Designing a minibinder for a sulfatase-modifying factor enzyme-like protein

How does a small protein hold a surface where aromatic rings and prolines lie among charged side chains? It must cover the greasy parts without leaving polar groups stranded, away from both water and partners. That is the problem posed by our target, a sulfatase-modifying factor enzyme-like domain-containing protein.

The target sequence: MALLPGGTFLMGTEDADGFPADGEGPVREVTVAAFRIDVHAVTNERFARFVRETGHVTEAERFGWSYVFAGFLPAALRRGAPRPEGTPWWCGVEGASWRAPEGPGSEVGERSRHPVVHVSWNDAVAYCRWAGARLPTEAEWEYAARGGLVGRRYPWGDELTPGGVHRCNIWQGRFPVKNTAEDGYRGTAPVDAFEPNGFGLYNVAGNVWEWCADWWSTDHADRPRADPGGPATGIAKVMRGGSYLCHQSYCNRYRVAARTSNTPDSSTGNLGFRTVRDT

The starting binder, 91 residues long: MKTVQIGGYKVIIKLRPLDDKSTEKNKWYNADVEIIRPDGKRYKFKIHVNAKVIEGGRIDRFKFLVIDPPSEFIKQVPTINKVFEILKQEI

The predicted pose of the binder on its target:
Amino acid sequence: MALLPGGTFLMGTEDADGFPADGEGPVREVTVAAFRIDVHAVTNERFARFVRETGHVTEAERFGWSYVFAGFLPAALRRGAPRPEGTPWWCGVEGASWRAPEGPGSEVGERSRHPVVHVSWNDAVAYCRWAGARLPTEAEWEYAARGGLVGRRYPWGDELTPGGVHRCNIWQGRFPVKNTAEDGYRGTAPVDAFEPNGFGLYNVAGNVWEWCADWWSTDHADRPRADPGGPATGIAKVMRGGSYLCHQSYCNRYRVAARTSNTPDSSTGNLGFRTVRDT
Amino acid sequence: MKTVQIGGYKVIIKLRPLDDKSTEKNKWYNADVEIIRPDGKRYKFKIHVNAKVIEGGRIDRFKFLVIDPPSEFIKQVPTINKVFEILKQEI
Repeated sequence: MALLPGGTFLMGTEDADGFPADGEGPVREVTVAAFRIDVHAVTNERFARFVRETGHVTEAERFGWSYVFAGFLPAALRRGAPRPEGTPWWCGVEGASWRAPEGPGSEVGERSRHPVVHVSWNDAVAYCRWAGARLPTEAEWEYAARGGLVGRRYPWGDELTPGGVHRCNIWQGRFPVKNTAEDGYRGTAPVDAFEPNGFGLYNVAGNVWEWCADWWSTDHADRPRADPGGPATGIAKVMRGGSYLCHQSYCNRYRVAARTSNTPDSSTGNLGFRTVRDT
Repeated sequence: MKTVQIGGYKVIIKLRPLDDKSTEKNKWYNADVEIIRPDGKRYKFKIHVNAKVIEGGRIDRFKFLVIDPPSEFIKQVPTINKVFEILKQEI
């Protein structure tokens, strides 16, 4: 874990290429207390230890299915699988879980140092209780991801590929049909791939979406400016960072201020988490 | 199609089974939902519904994915929870 001093930072964006309907704006001063944060997303190896020690059964395992990217599946599975309207590249796959990320027959043996996926917000909270940790607030996550930079588009600056160098795991090519994998990855990458940000954090942009503690809201006017925790109630939890499926054509959400949400019992093959501790 | 009053809100729900996507263990539905506030403002959205079926045909649990909810949606949380309960009863 890295110890971060906290302080006041400028949260949010008014970027013309952003998504105002997602509540990325306005730019606002927010203060966070000092905290410790994982420099890596929680790995399959660490999650496996949690499961072994506690007997935890994930929500994906209790439902018996999870959403898998269609491009990882044979055509027959794609045709028969339920798909959300509006995000048809997700297939509900029976038997998909953190142990079998593409469904029956897949495994994580070669992915021990990759982010755990197919974990719900509730699964992440259960892991945190076992680890003596918690999920970051959205403000803590954004403070950490900005890495000491002010008003920059990405954790490292304003250029996606500075000097022609890929800095994060996202989609290159024509989504969702062709991934040219110019950054080196078609799915998850190891948690220590690419250079870290100014606070030593890896893959806060791209790779996997990361759960935050907050309920989702697009209205920030009534939030406290010191240690904000989001609204008291909601139907979906905040997710930050983007994933290996993000592409500028539909999901320019690997920018540091970008945000989305999912219900706390939902899971996908591109969604994991990292933890924080109070000082 | 069901129309209910939930507090001061009028709620219109159309539930449609997705039999071609369902299995013995997982039943899938689409729900079209419209919420009408007392001031006449309307919210329309869809819910993709999964019902986990266990032995004996009983439903063990539901999962609700709300698709493209309106930006003001968080203020409707008590109404939406009642929509979920109505959907559970109709399924």

Every structure and change in binding here is computed, not measured. Each trial modifies the working design, the best so far, and is compared with it.

Would V66I with I67N, in the binder's fifth strand, tighten or loosen the grip? Likely neither, by prediction, so neither is kept. I66 gains a faint contact with target I235, while N67 grazes target E85, as isoleucine does, and its neighbours too. Both positions appear peripheral.

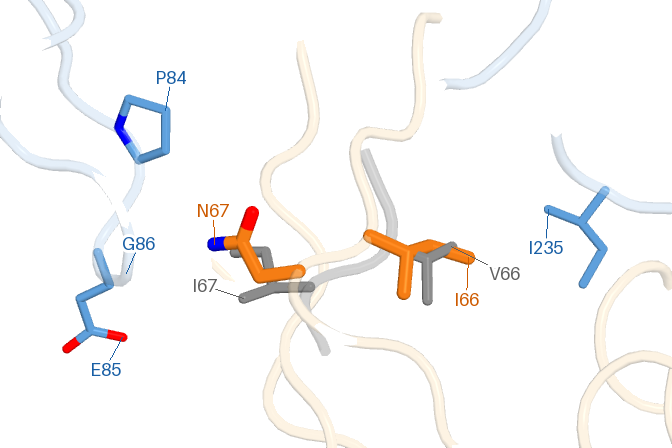
V66I and I67N near target P84, E85, G86 and I235, with old side chains gray, new ones orange and target residues blue. In every panel, a dashed line is a polar contact in that particular model; the text follows the consensus of the predictions, so the two can differ.

Is N50D with K63M, in strands four and five, deleterious to binding? Yes, severely, in the prediction. Binder N50 hydrogen-bonds to target W65, and K63 lies against target F63 and W65 while bonding to the D265 backbone. The variant cannot be placed reliably, and we cannot apportion the blame.

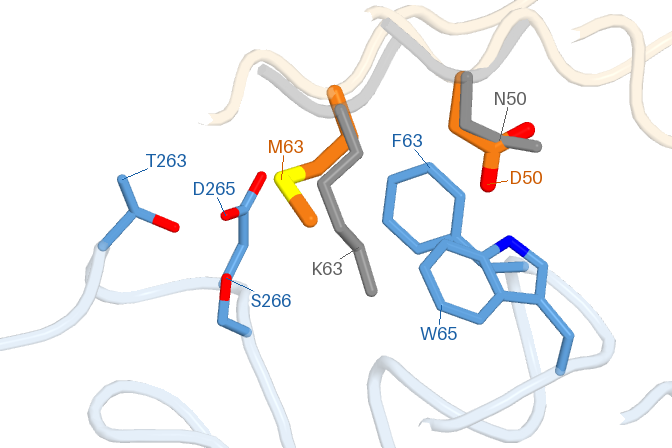
N50D and K63M laid onto the earlier pose, near target F63, W65 and D265.

Does K21L, in a loop, with N50R leave the target bound more firmly? No, far less firmly, as modelled, and with no dependable pose. Leucine cannot reproduce K21's hydrogen bond to the backbone of target R79, and arginine may be too long for N50's place against target W65.

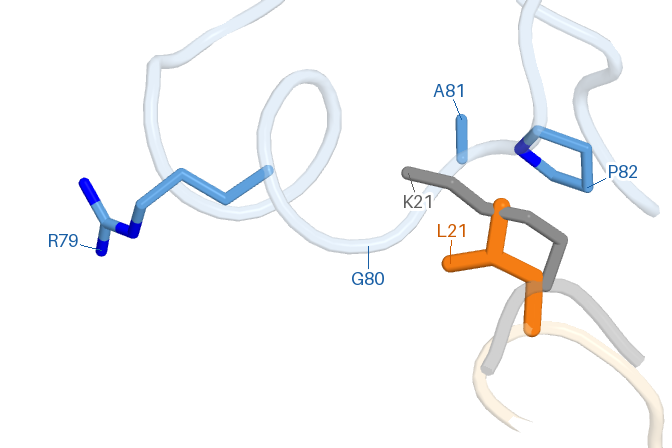
K21L beside target R79, G80, A81 and P82.

Would T23S with W28H strengthen or weaken the hold? The predicted hold weakens greatly. The binder's loop residue T23 hydrogen-bonds to target E94, and W28, in strand three, rests on target W65 and P82. Histidine offers much less nonpolar surface, a plausible cause, though the variant's placement is uncertain.

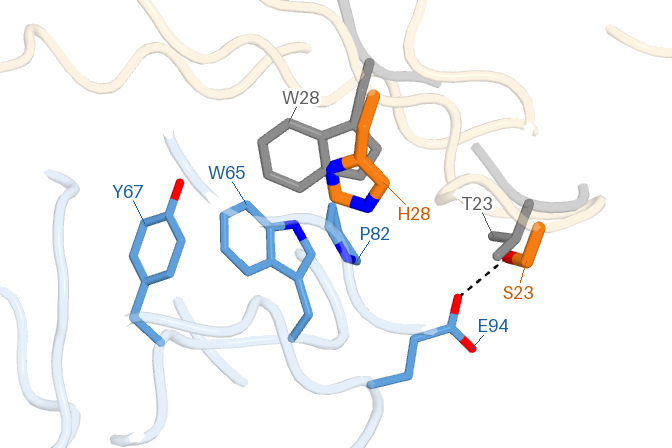
T23S and W28H near target W65, Y67, P82 and E94.

Is T23Y with K63L harmful? Yes, the computed harm is large, and no trustworthy pose emerges. Tyrosine may crowd target E94 where threonine fits, and leucine gives up lysine's bond to the target's D265 backbone. Either could be responsible.

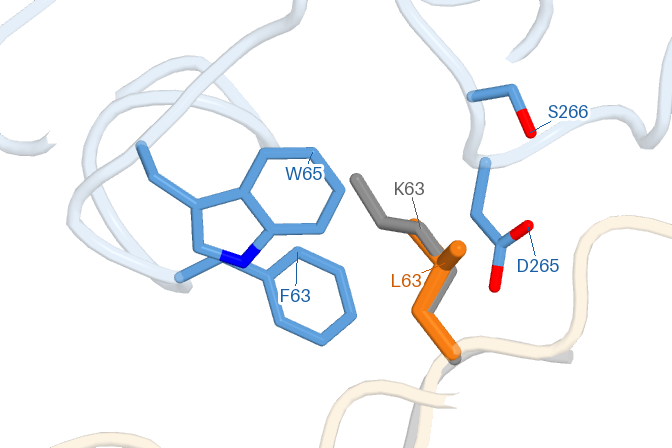
K63L near target F63, W65, D265 and S266.

Does K46Y, in strand four, hold the target more firmly? No, less firmly, by prediction. Tyrosine still lies against target E85, but lysine's salt bridge is gone, which suggests that the charge matters beyond simple contact.

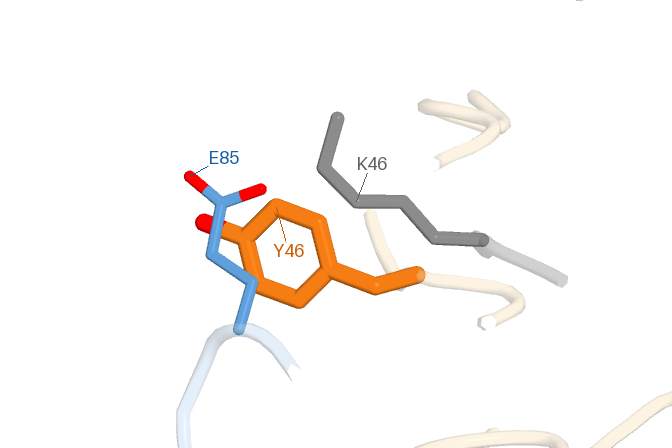
K46Y beside target E85.

Would F62Y with I74M tighten or loosen the grip? Tighten it, as modelled, and both enter the working design. In strand five, either ring at position 62 only brushes target F63 and D265. In the first helix, position 74 shifts from target S217 to I235, which binder F73 stops contacting. Flexible methionine may suit that nonpolar partner, but neither substitution is tested alone.

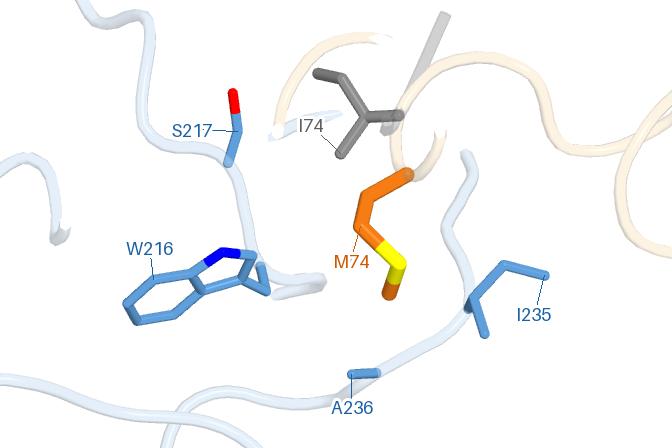
I74M near target W216, S217, I235 and A236.

Is H48D with V77S deleterious? Yes, predicted binding falls sharply. H48, in strand four, hydrogen-bonds to target Y67 and nestles against the P82–P84 loop. Aspartate loses that bond and only skims the loop, near the like charge of target E85. In the second helix, S77 keeps valine's contact with target G234 but loses I235. Binder I67 also comes away from target P84.

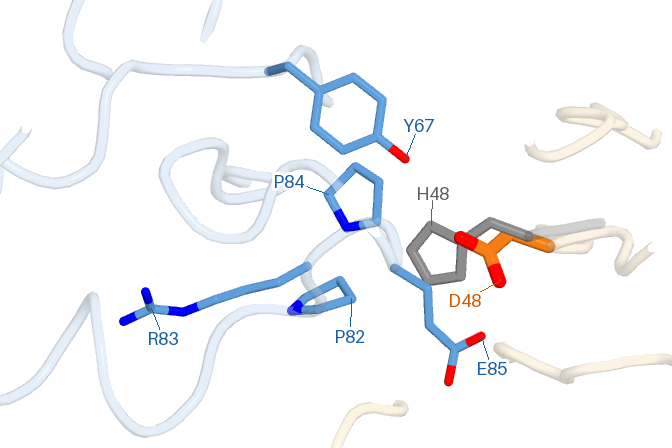
H48D near target Y67 and P82 through E85.

Does H48D paired instead with L65R, in strand five, bind the target more firmly? No, far less firmly, by computation. D48 again loses histidine's contacts, and binder I67 again leaves target P84. Where leucine sits against target Y67 and P84, arginine scarcely reaches the proline.

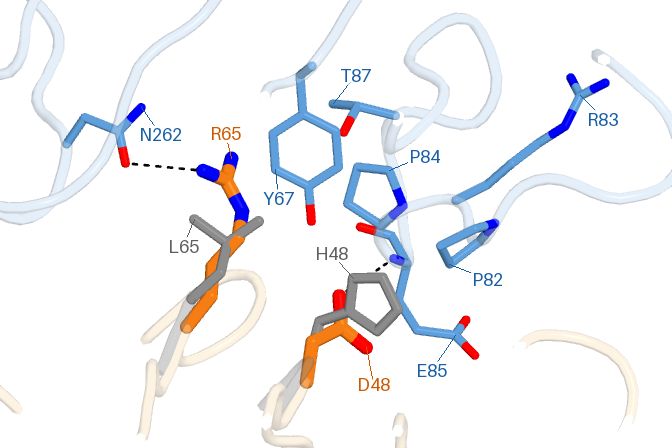
H48D and L65R near target Y67, P84 and E85.

Would L65R alone tighten or loosen the grip? Loosen it, in the prediction, though less than the pair does. Arginine retains contact with target Y67 and P84, and binder H48 even gains packing against Y67. The contacts do not explain the loss; partly burying a charge might.

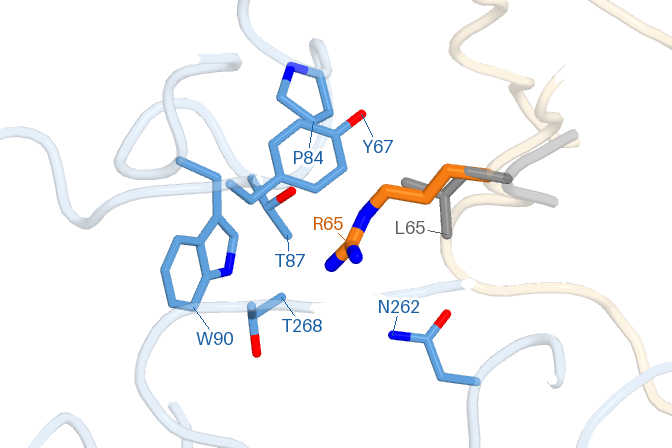
L65R near target Y67, P84, W90 and N262.

Is T23N with N26S, in strand three, deleterious? No, it is predicted to be about neutral, and the working design stays. N23 preserves threonine's hydrogen bond to target E94, S26 loses asparagine's bond to it, and binder K21 gains contact with target A81. This region seems to tolerate small polar exchanges.

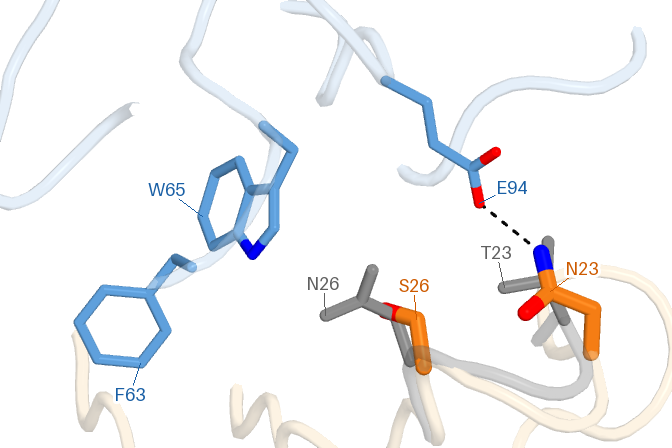
T23N and N26S near target F63, W65 and E94.

Does H48E with K63W leave the target more firmly bound? No, much less firmly, as computed, with no reliable placement. Glutamate may disturb histidine's contacts with target Y67 and the proline loop, and tryptophan may be too bulky for lysine's place beside target W65.

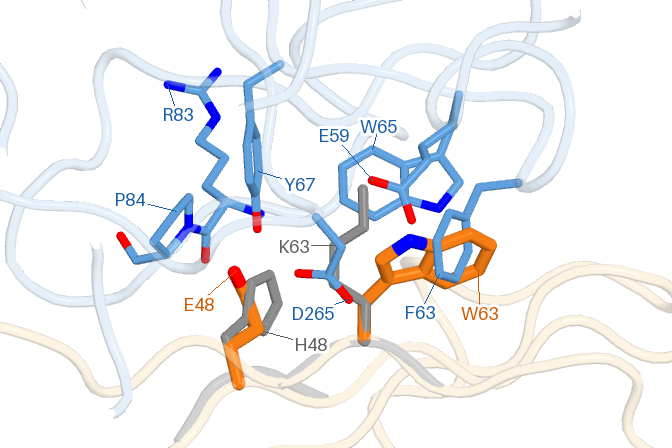
H48E and K63W laid onto the earlier pose, near target F63, W65, Y67 and P84.

Would W28F with R61L strengthen or weaken the hold? The modelled hold weakens greatly, and the pose is unresolved. In strand five, leucine removes a like charge near target R62, but may sacrifice arginine's packing against target R62 and F63. Phenylalanine, meanwhile, offers target W65 and P82 a smaller ring system.

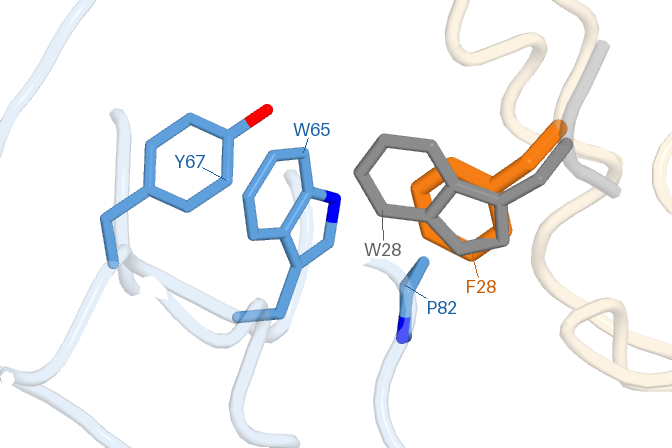
W28F near target W65, Y67 and P82.

Is K46P with F64N deleterious? Yes, heavily, by prediction. Proline loses lysine's salt bridge and packing with target E85, while position 64, in strand five, still only grazes target T263. Binder T23 also loses target E94, hinting at wider distortion: proline lacks the backbone NH that strands use to pair.

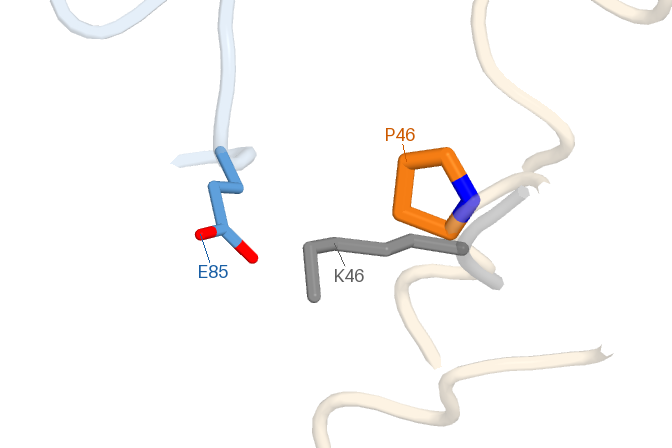
K46P beside target E85.

Does K63F alone hold the target more firmly? Yes, more firmly, as predicted, and it is carried forward. The binder's new ring forfeits lysine's hydrogen bond but keeps contact with target F63, W65 and D265, adding Y67 and S266. It probably fits this aromatic cluster well. Methionine, leucine and tryptophan each came with another substitution, so their own effects remain unknown.

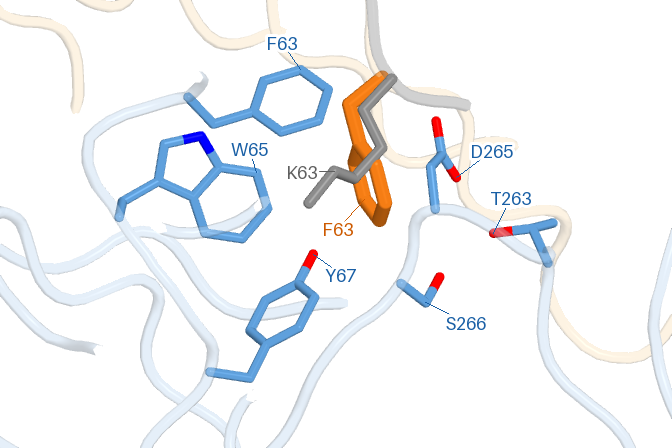
Binder K63F among target F63, W65, Y67, D265 and S266.

Would V66L with S71N tighten or loosen the grip? Tighten it, in the model, and both are kept. Position 66 stays in light contact with target I235. In the first helix, serine hardly reaches target T218, whereas asparagine settles against it and hydrogen-bonds to the target's A21 backbone. That may explain the gain, though the pair is never separated.

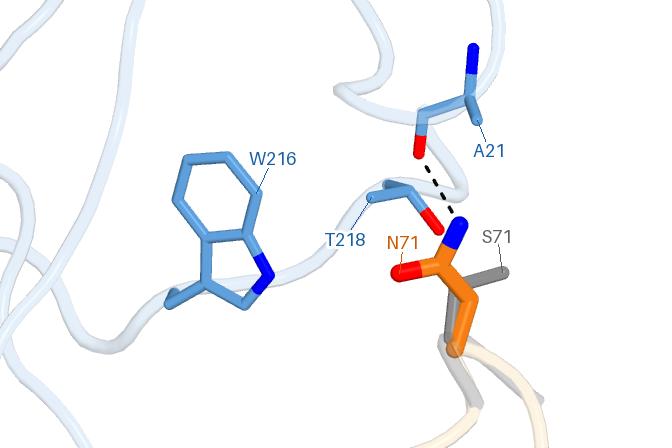
S71N near target A21, W216 and T218.

The best design overall carries F62Y, K63F, V66L, S71N and I74M, and is predicted to bind far better than the start, with a confidently modelled interface.

Its sequence: MKTVQIGGYKVIIKLRPLDDKSTEKNKWYNADVEIIRPDGKRYKFKIHVNAKVIEGGRIDRYFFLLIDPPNEFMKQVPTINKVFEILKQEI

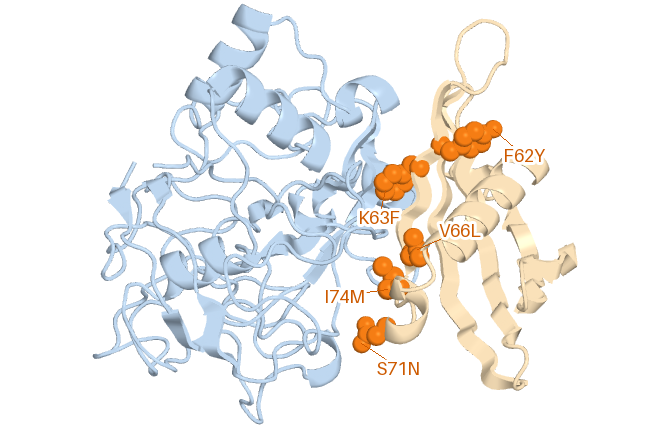
The final complex, with the target pale blue, the binder pale orange and side chains changed from the start as orange spheres.

So what does this target want? Against its F63, W65, Y67 and nearby prolines, the predictions favor binder strands presenting tryptophan at 28, histidine at 48, asparagine at 50, phenylalanine at 63 and leucine at 65. Around these, they favor lysine at 46 for target E85 and a small hydrogen-bonding residue at 23 for target E94. On the first helix, they favor asparagine at 71 for the target's A21 backbone and methionine at 74 for its I235.

The evidence is cleanest at binder positions 46, 63 and 65, each changed alone; the rest is inferred from pairs. The predictions argue against acids at 48, charges at 50, arginine at 65, smaller rings at 28 and giving up the salt bridge at 46.